The target is methane monooxygenase regulatory protein B from Methylosinus trichosporium.

Target sequence: SSAHNAYNAGIMQKTGKAFADEFFAEENQVVHESNAVVLVLMKSDEIDAIIEDIVLKGGKAKNPSIVVEDKAGFWWIKADGAIEIDAAEAGELLGKPFSVYDLLINVSSTVGRAYTLGTKFTITSELMGLDRALTDI

Starting binder sequence: SMYDLLRELKEIVERMKELLRILKKGEDPEVEREYRRLYRKSIWVAKELDENYGVDFQVIVYAVPIGKSGKILWMPIFIIESVSNN

Computed backbone of the complex, before any changes:
Amino acid sequence: SSAHNAYNAGIMQKTGKAFADEFFAEENQVVHESNAVVLVLMKSDEIDAIIEDIVLKGGKAKNPSIVVEDKAGFWWIKADGAIEIDAAEAGELLGKPFSVYDLLINVSSTVGRAYTLGTKFTITSELMGLDRALTDI
Amino acid sequence: SMYDLLRELKEIVERMKELLRILKKGEDPEVEREYRRLYRKSIWVAKELDENYGVDFQVIVYAVPIGKSGKILWMPIFIIESVSNN
């Protein structure tokens, strides 16, 4: 039921915050000296299309700092502030179902904090905001 | 069932936390391989919950540095935003 599911979500959220406090509060994981974010995606026909038609077009129009580098089987997407990819837009581009989980599977590495909200996948330089979001729910 | 999958997801996440604690003490390629396998499995289980049982997740990913090199492993946290009946 909804009550049971809300309980489970609360437990998982609290466990996540305690885990983050354990690993981040004691290390000098101070907010990076820059706004830089990096998202590394494994190449595939689907990811290649997303890079070319979503990231380099709509993404770059929204965030002109986006730079994409081709490195040995991987795309390196670099930007200041944030990178956002809408999986619904990707599904329309590809002509088939595509979800944020398909993006999460294809991520190789990041600099920044990654999260999903609805159909959107975001990586952001704002680490403290994500930690507070876990406690405010 | 949905509850079986939710329990499995929780168990995977807890096991991943245990493996990260090991990796913080020193790099271990075998433990790292198992961690990466569990990461992929956790995403697959979450996807199945969403697609087959209508569980809408927000996924928050912590970037956890390990070893002296500071190699980054991803630690996902799955927050249920809603559940719809299918």

All structures and substitution effects described here are computed predictions, not measurements.

## Design 1

Problem: The starting binder is the first baseline. What does Trp44Arg/Ala63Pro, in its second helix and first strand, do?

Solution: Predicted binding is about the same, so neither substitution is kept. Arg44 reaches target Ile105, whereas tryptophan had no steady partner. Ala63 grazed target Phe24 and Gly112; proline rests against Phe24, His32 and Arg113. The binder shifts, and losses elsewhere may offset these gains.

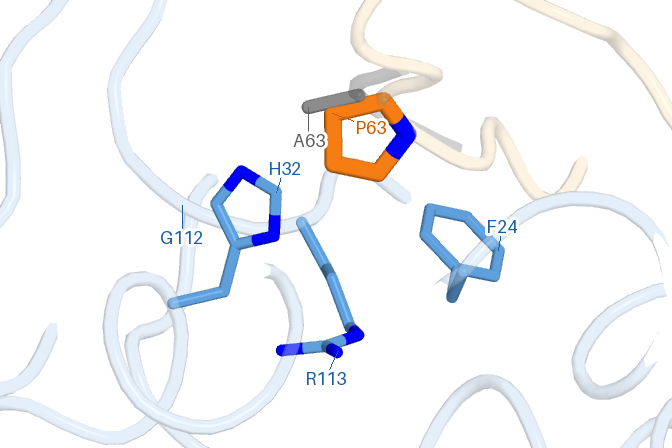
Ala63Pro, with the old side chain gray, the new one orange, and target Phe24, His32, Gly112 and Arg113 blue. Dashes in these pictures mark polar contacts in a single prediction; a bond that most other predictions lack is treated as absent in the text.

## Design 2

Problem: How does Met75Phe, in the binder's second strand, fare?

Solution: Predicted affinity is probably lower, and methionine stays. Both side chains lie against target Phe19, but a rigid ring may fit less easily than flexible methionine.

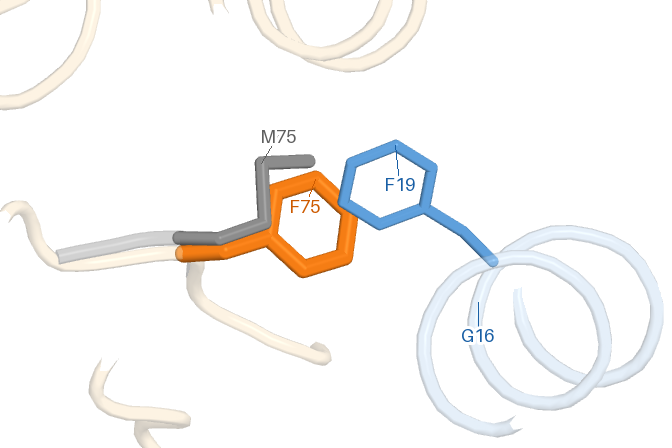
Met75Phe beside target Gly16 and Phe19.

## Design 3

Problem: What follows from Val83Thr, further along that strand?

Solution: It is predicted to be harmless but no help, and is dropped. Valine only brushed target Asn5, while threonine sits against it and adds a hydrogen bond involving the backbone. That bond may merely replace one to water.

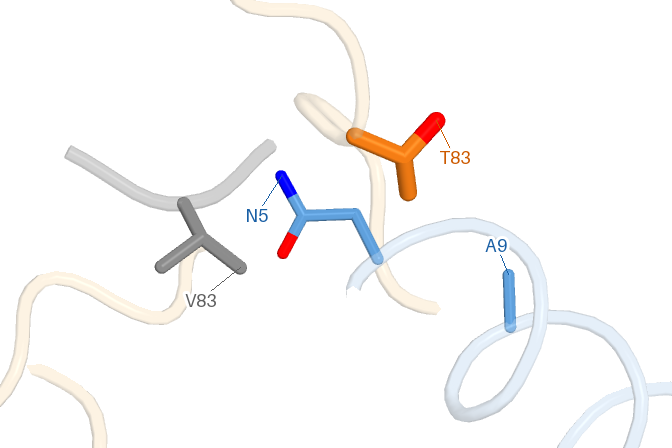
Val83Thr near target Asn5 and Ala9, with the old binder overlaid on the new pose.

## Design 4

Problem: Does Phe57Ile, in the binder's first strand, matter?

Solution: Predicted affinity hardly moves, so the baseline stands. Although the pose shifts, either residue only skims target Tyr101 and Thr116, suggesting that the ring contributes little.

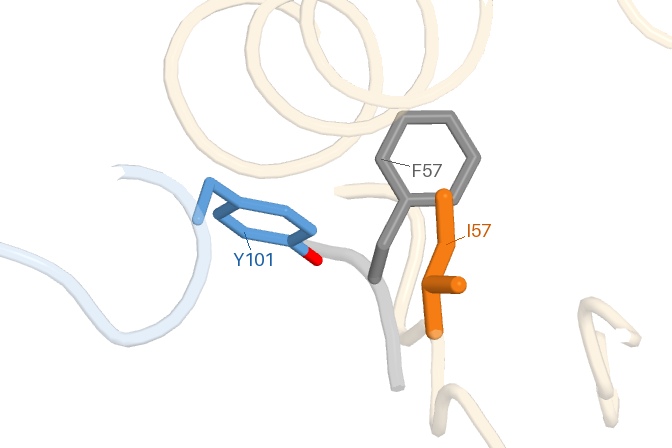
Phe57Ile beside target Tyr101.

## Design 5

Problem: What happens when Glu14Gln removes a charge from the binder's first helix?

Solution: Predicted binding is essentially unchanged, and glutamate remains. It made only glancing contact with target Thr15, and glutamine has no steady partner, so little seems to be at stake.

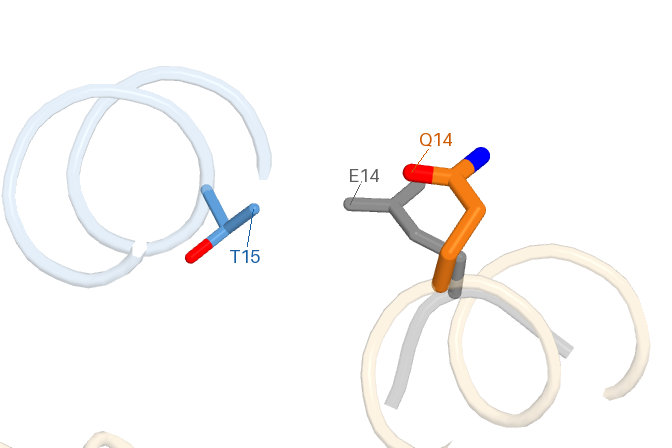
Glu14Gln near target Thr15.

## Design 6

Problem: And when Lys24Glu reverses a charge in that helix?

Solution: The substitution is predicted to be neutral and is not kept. The salt bridge to target Glu27 disappears, while contact with target Phe23 survives. The bridge may be worth little, as is common where water competes for the charges.

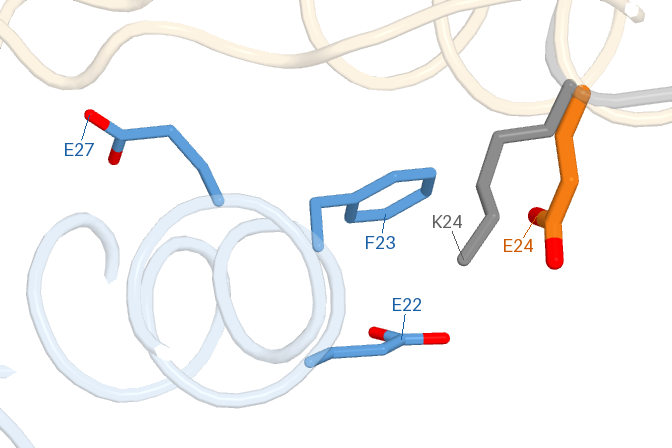
Lys24Glu with target Glu22, Phe23 and Glu27.

## Design 7

Problem: What does Tyr62Asp/Ala63Pro do in the binder's first strand?

Solution: The pair is predicted to stabilize the complex, and this design becomes the baseline. Tyr62 lay against target Ala20, Phe24, Arg113 and Leu134. Aspartate keeps the Phe24 contact and forms a salt bridge with the positively charged Arg113. Pro63 settles onto target Phe24 and Gly112, which alanine only grazed, and the pose shifts.

Proline brought no net gain in design 1, which hints that the salt bridge matters, but neither substitution is tested alone.

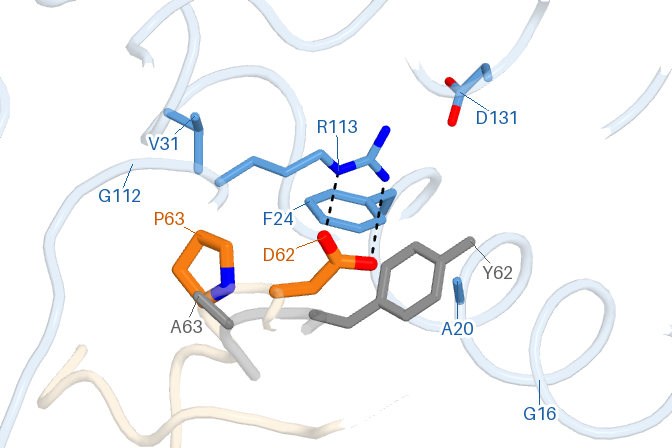
Tyr62Asp/Ala63Pro amid target residues including Ala20, Phe24, Gly112 and Arg113.

## Design 8

Problem: How does Pro65Asp, in the same strand, compare with this baseline?

Solution: Predicted affinity is higher, and the substitution is carried forward. Neither residue touches the target steadily, so direct contacts do not explain the gain. The pose shifts and binder Asp62 meets target Leu134; perhaps removing proline lets the strand adjust.

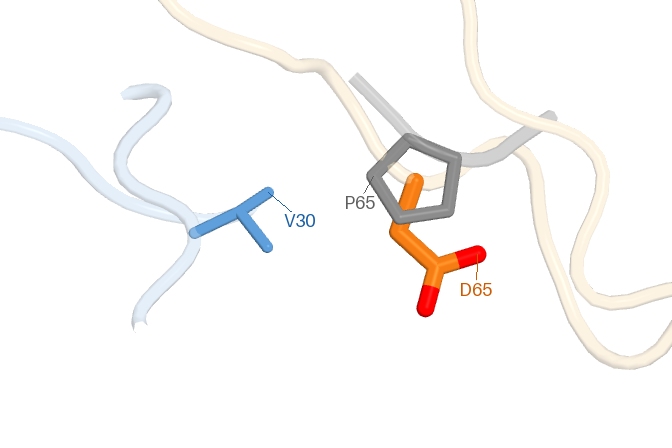
Pro65Asp near target Val30, with the old binder superimposed on the new pose.

## Design 9

Problem: What comes of Val61Asp, also in the first strand?

Solution: Predicted binding is far weaker, so valine stays. The backbone hydrogen bond to target Ala114 persists, yet the binder adopts a different pose. Valine suits a strand, whereas aspartate favors one less and probably pays heavily for bringing a charge close to nonpolar target surface.

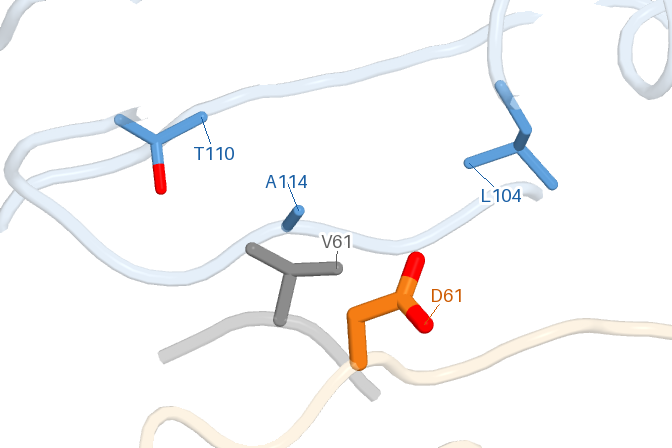
Val61Asp with target Leu104, Thr110 and Ala114.

## Design 10

Problem: What is the effect of Glu81Leu in the binder's second strand?

Solution: Predicted affinity is similar, and the baseline holds. Glutamate brushed target His4 and Thr15; in a shifted pose, leucine leans on target Phe19. A new hydrophobic contact need not bring a net benefit.

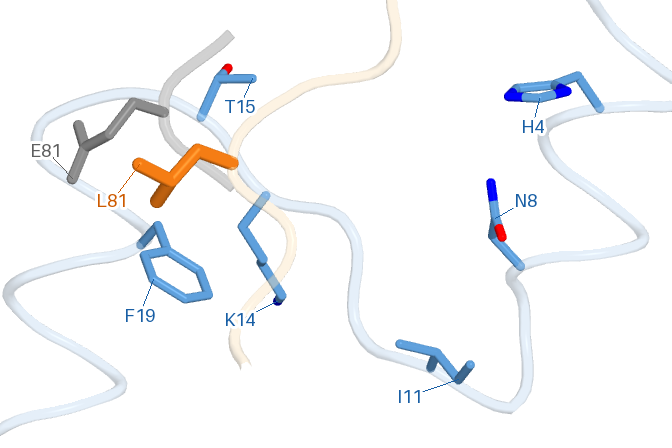
Glu81Leu among target residues including His4, Thr15 and Phe19.

## Design 11

Problem: How does Ala46Ile/Ile72His, in the binder's second helix and second strand, fare?

Solution: The pair is predicted to destabilize the complex and is discarded. Ile46 meets target Tyr101, as alanine did. His72 rests on target Val111, whereas isoleucine skimmed Ser109, Thr110 and Val111. The binder shifts, parting its Tyr39 from target Leu104 and its Ile60 from target Arg113. Extra bulk at 46 may crowd the helix, but either substitution could be responsible.

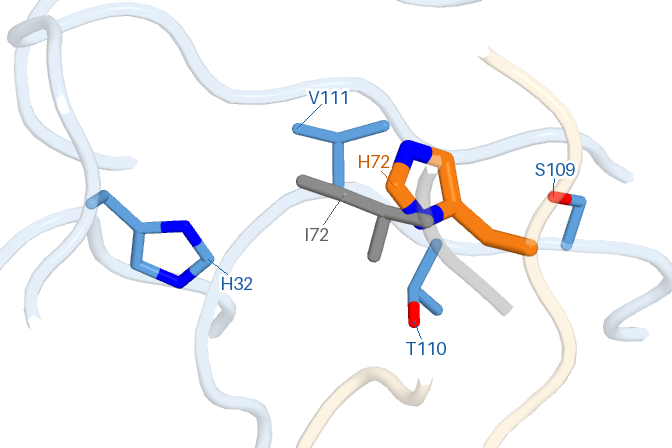
Ile72His near target His32, Ser109, Thr110 and Val111.

## Design 12

Problem: What does Pro63Leu do in the binder's first strand?

Solution: It is predicted to be very harmful, and proline stays. Leucine contacts target Phe24 instead of Gly112. As the pose shifts, binder Arg36, Tyr39 and Arg40 lose contacts with target Ser108, Leu104 and Ile105, respectively. Since both alanine and proline are accommodated here, leucine may simply be too large.

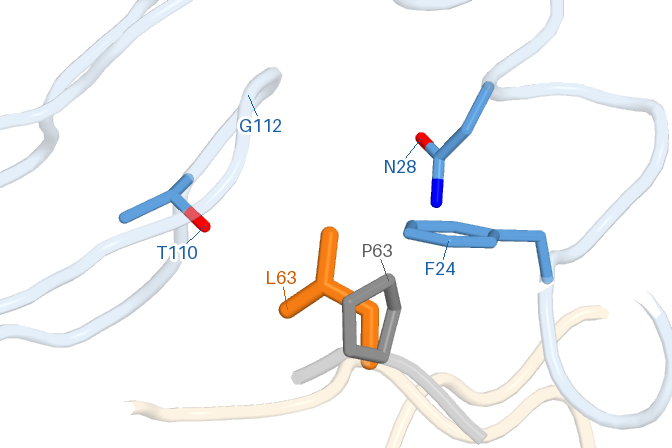
Pro63Leu with target Phe24, Asn28, Thr110 and Gly112, the old binder overlaid on the new pose.

## Design 13

Problem: What about Ile72Leu in the binder's second strand?

Solution: Predicted binding is about level, and isoleucine remains. Leucine turns a glancing contact with target Val111 into a fuller one, as histidine did in design 11. That contact alone seems not to decide the outcome.

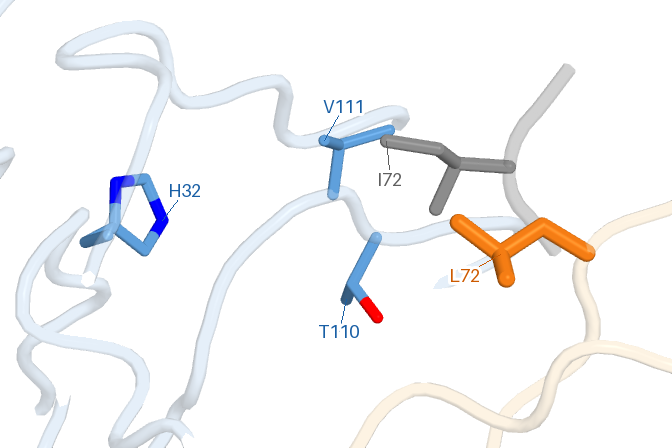
Ile72Leu beside target His32, Thr110 and Val111.

## Design 14

Problem: How does Trp74Pro, in the same strand, affect the complex?

Solution: Predicted binding is far stronger, making this the baseline. Tryptophan lay against target Ser108 and Ser109, and proline retains only Ser108. In the shifted pose, however, binder Ile72 gains a backbone hydrogen bond to target Ser109. Removing bulk and restraining the backbone may help the strand fit against these small polar residues.

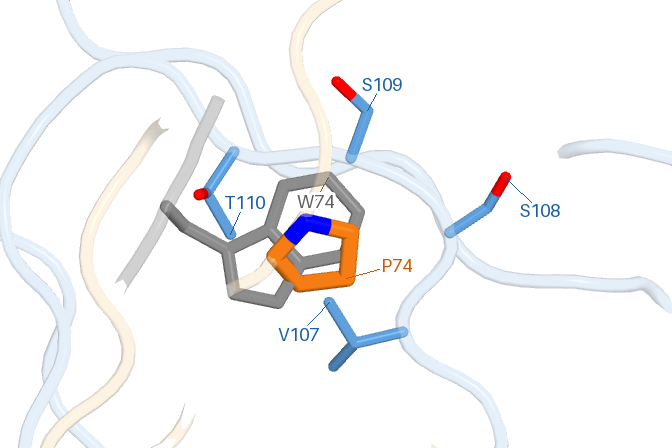
Trp74Pro with target Val107, Ser108, Ser109 and Thr110.

## Design 15

Problem: Does Leu6Ile, in the binder's first helix, make a difference?

Solution: Predicted affinity is much the same, so it is not adopted. Isoleucine touches target Ile11, where leucine had no steady contact. The helix gains other contacts nearby, apparently of little net value.

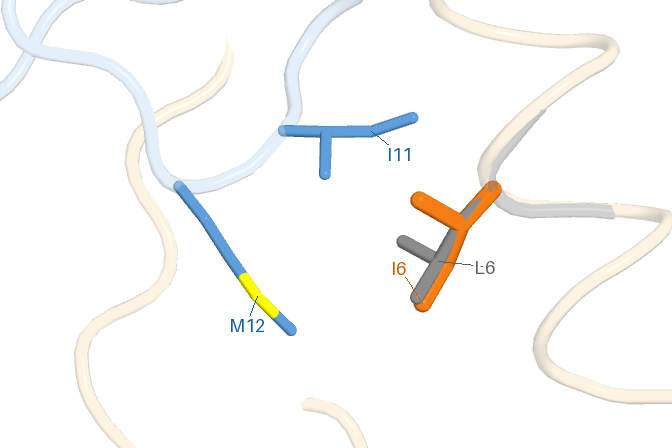
Leu6Ile near target Ile11 and Met12, with the old binder superimposed on the new pose.

## Design 16

Problem: What results from Tyr3Arg/Trp44Arg, in the binder's first and second helices?

Solution: The pair is predicted to be harmless, with no gain, and the baseline stands. Position 3 lacks a steady partner before and after. Arg44 reaches target Ile105, unlike tryptophan, but as in design 1 no benefit is evident.

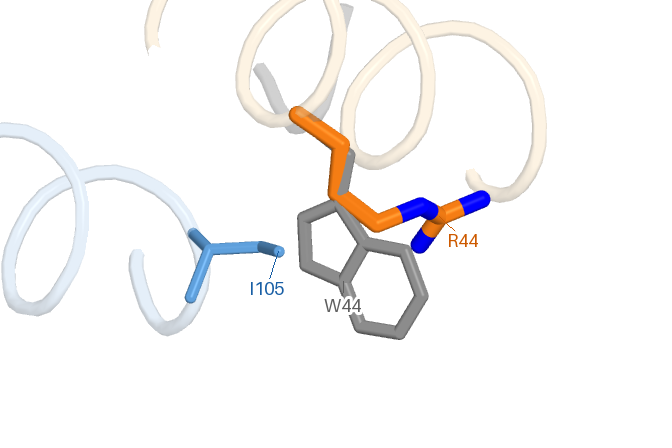
Trp44Arg beside target Ile105.

## What the predictions favor

The best design carries Tyr62Asp/Ala63Pro/Pro65Asp/Trp74Pro, and its predicted binding is far stronger than the starting binder's.

Its sequence: SMYDLLRELKEIVERMKELLRILKKGEDPEVEREYRRLYRKSIWVAKELDENYGVDFQVIVDPVDIGKSGKILPMPIFIIESVSNN

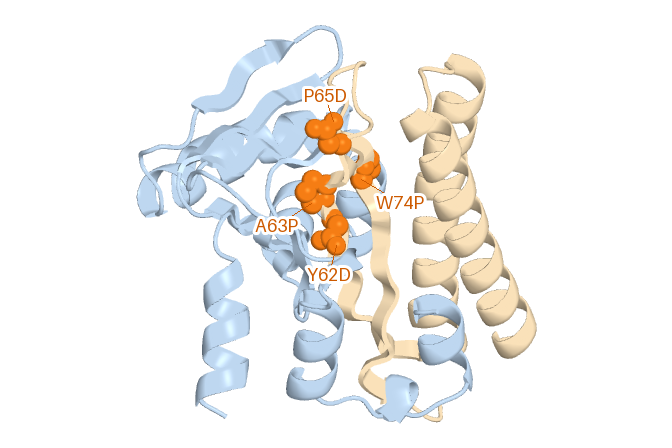
The whole final complex, with the target pale blue, the binder pale orange and side chains that differ from the start as orange spheres.

In this confidently modelled interface, the binder's second helix covers target Tyr101, Leu104 and Ile105, using the nonpolar surfaces of Tyr39, Arg40, Ile43 and Ala46. Polar links flank this patch: binder Arg36 and Asp50 hydrogen-bond to target Ser108 and Tyr101, respectively, and binder Lys47 pairs with target Asp102. Binder Val59 and Val61 bond backbone to backbone with target Thr116 and Ala114.

Along the binder's strands, the predictions favor nonpolar valine at 61, aspartate at 62 facing target Arg113 together with compact proline at 63, aspartate over proline at 65, and proline over tryptophan at 74. They disfavor aspartate at 61, leucine at 63, the Ala46Ile/Ile72His pair and probably phenylalanine at 75. Substitutions tried in the first helix make little predicted difference, so the fit of the second helix and the strands deserves attention first.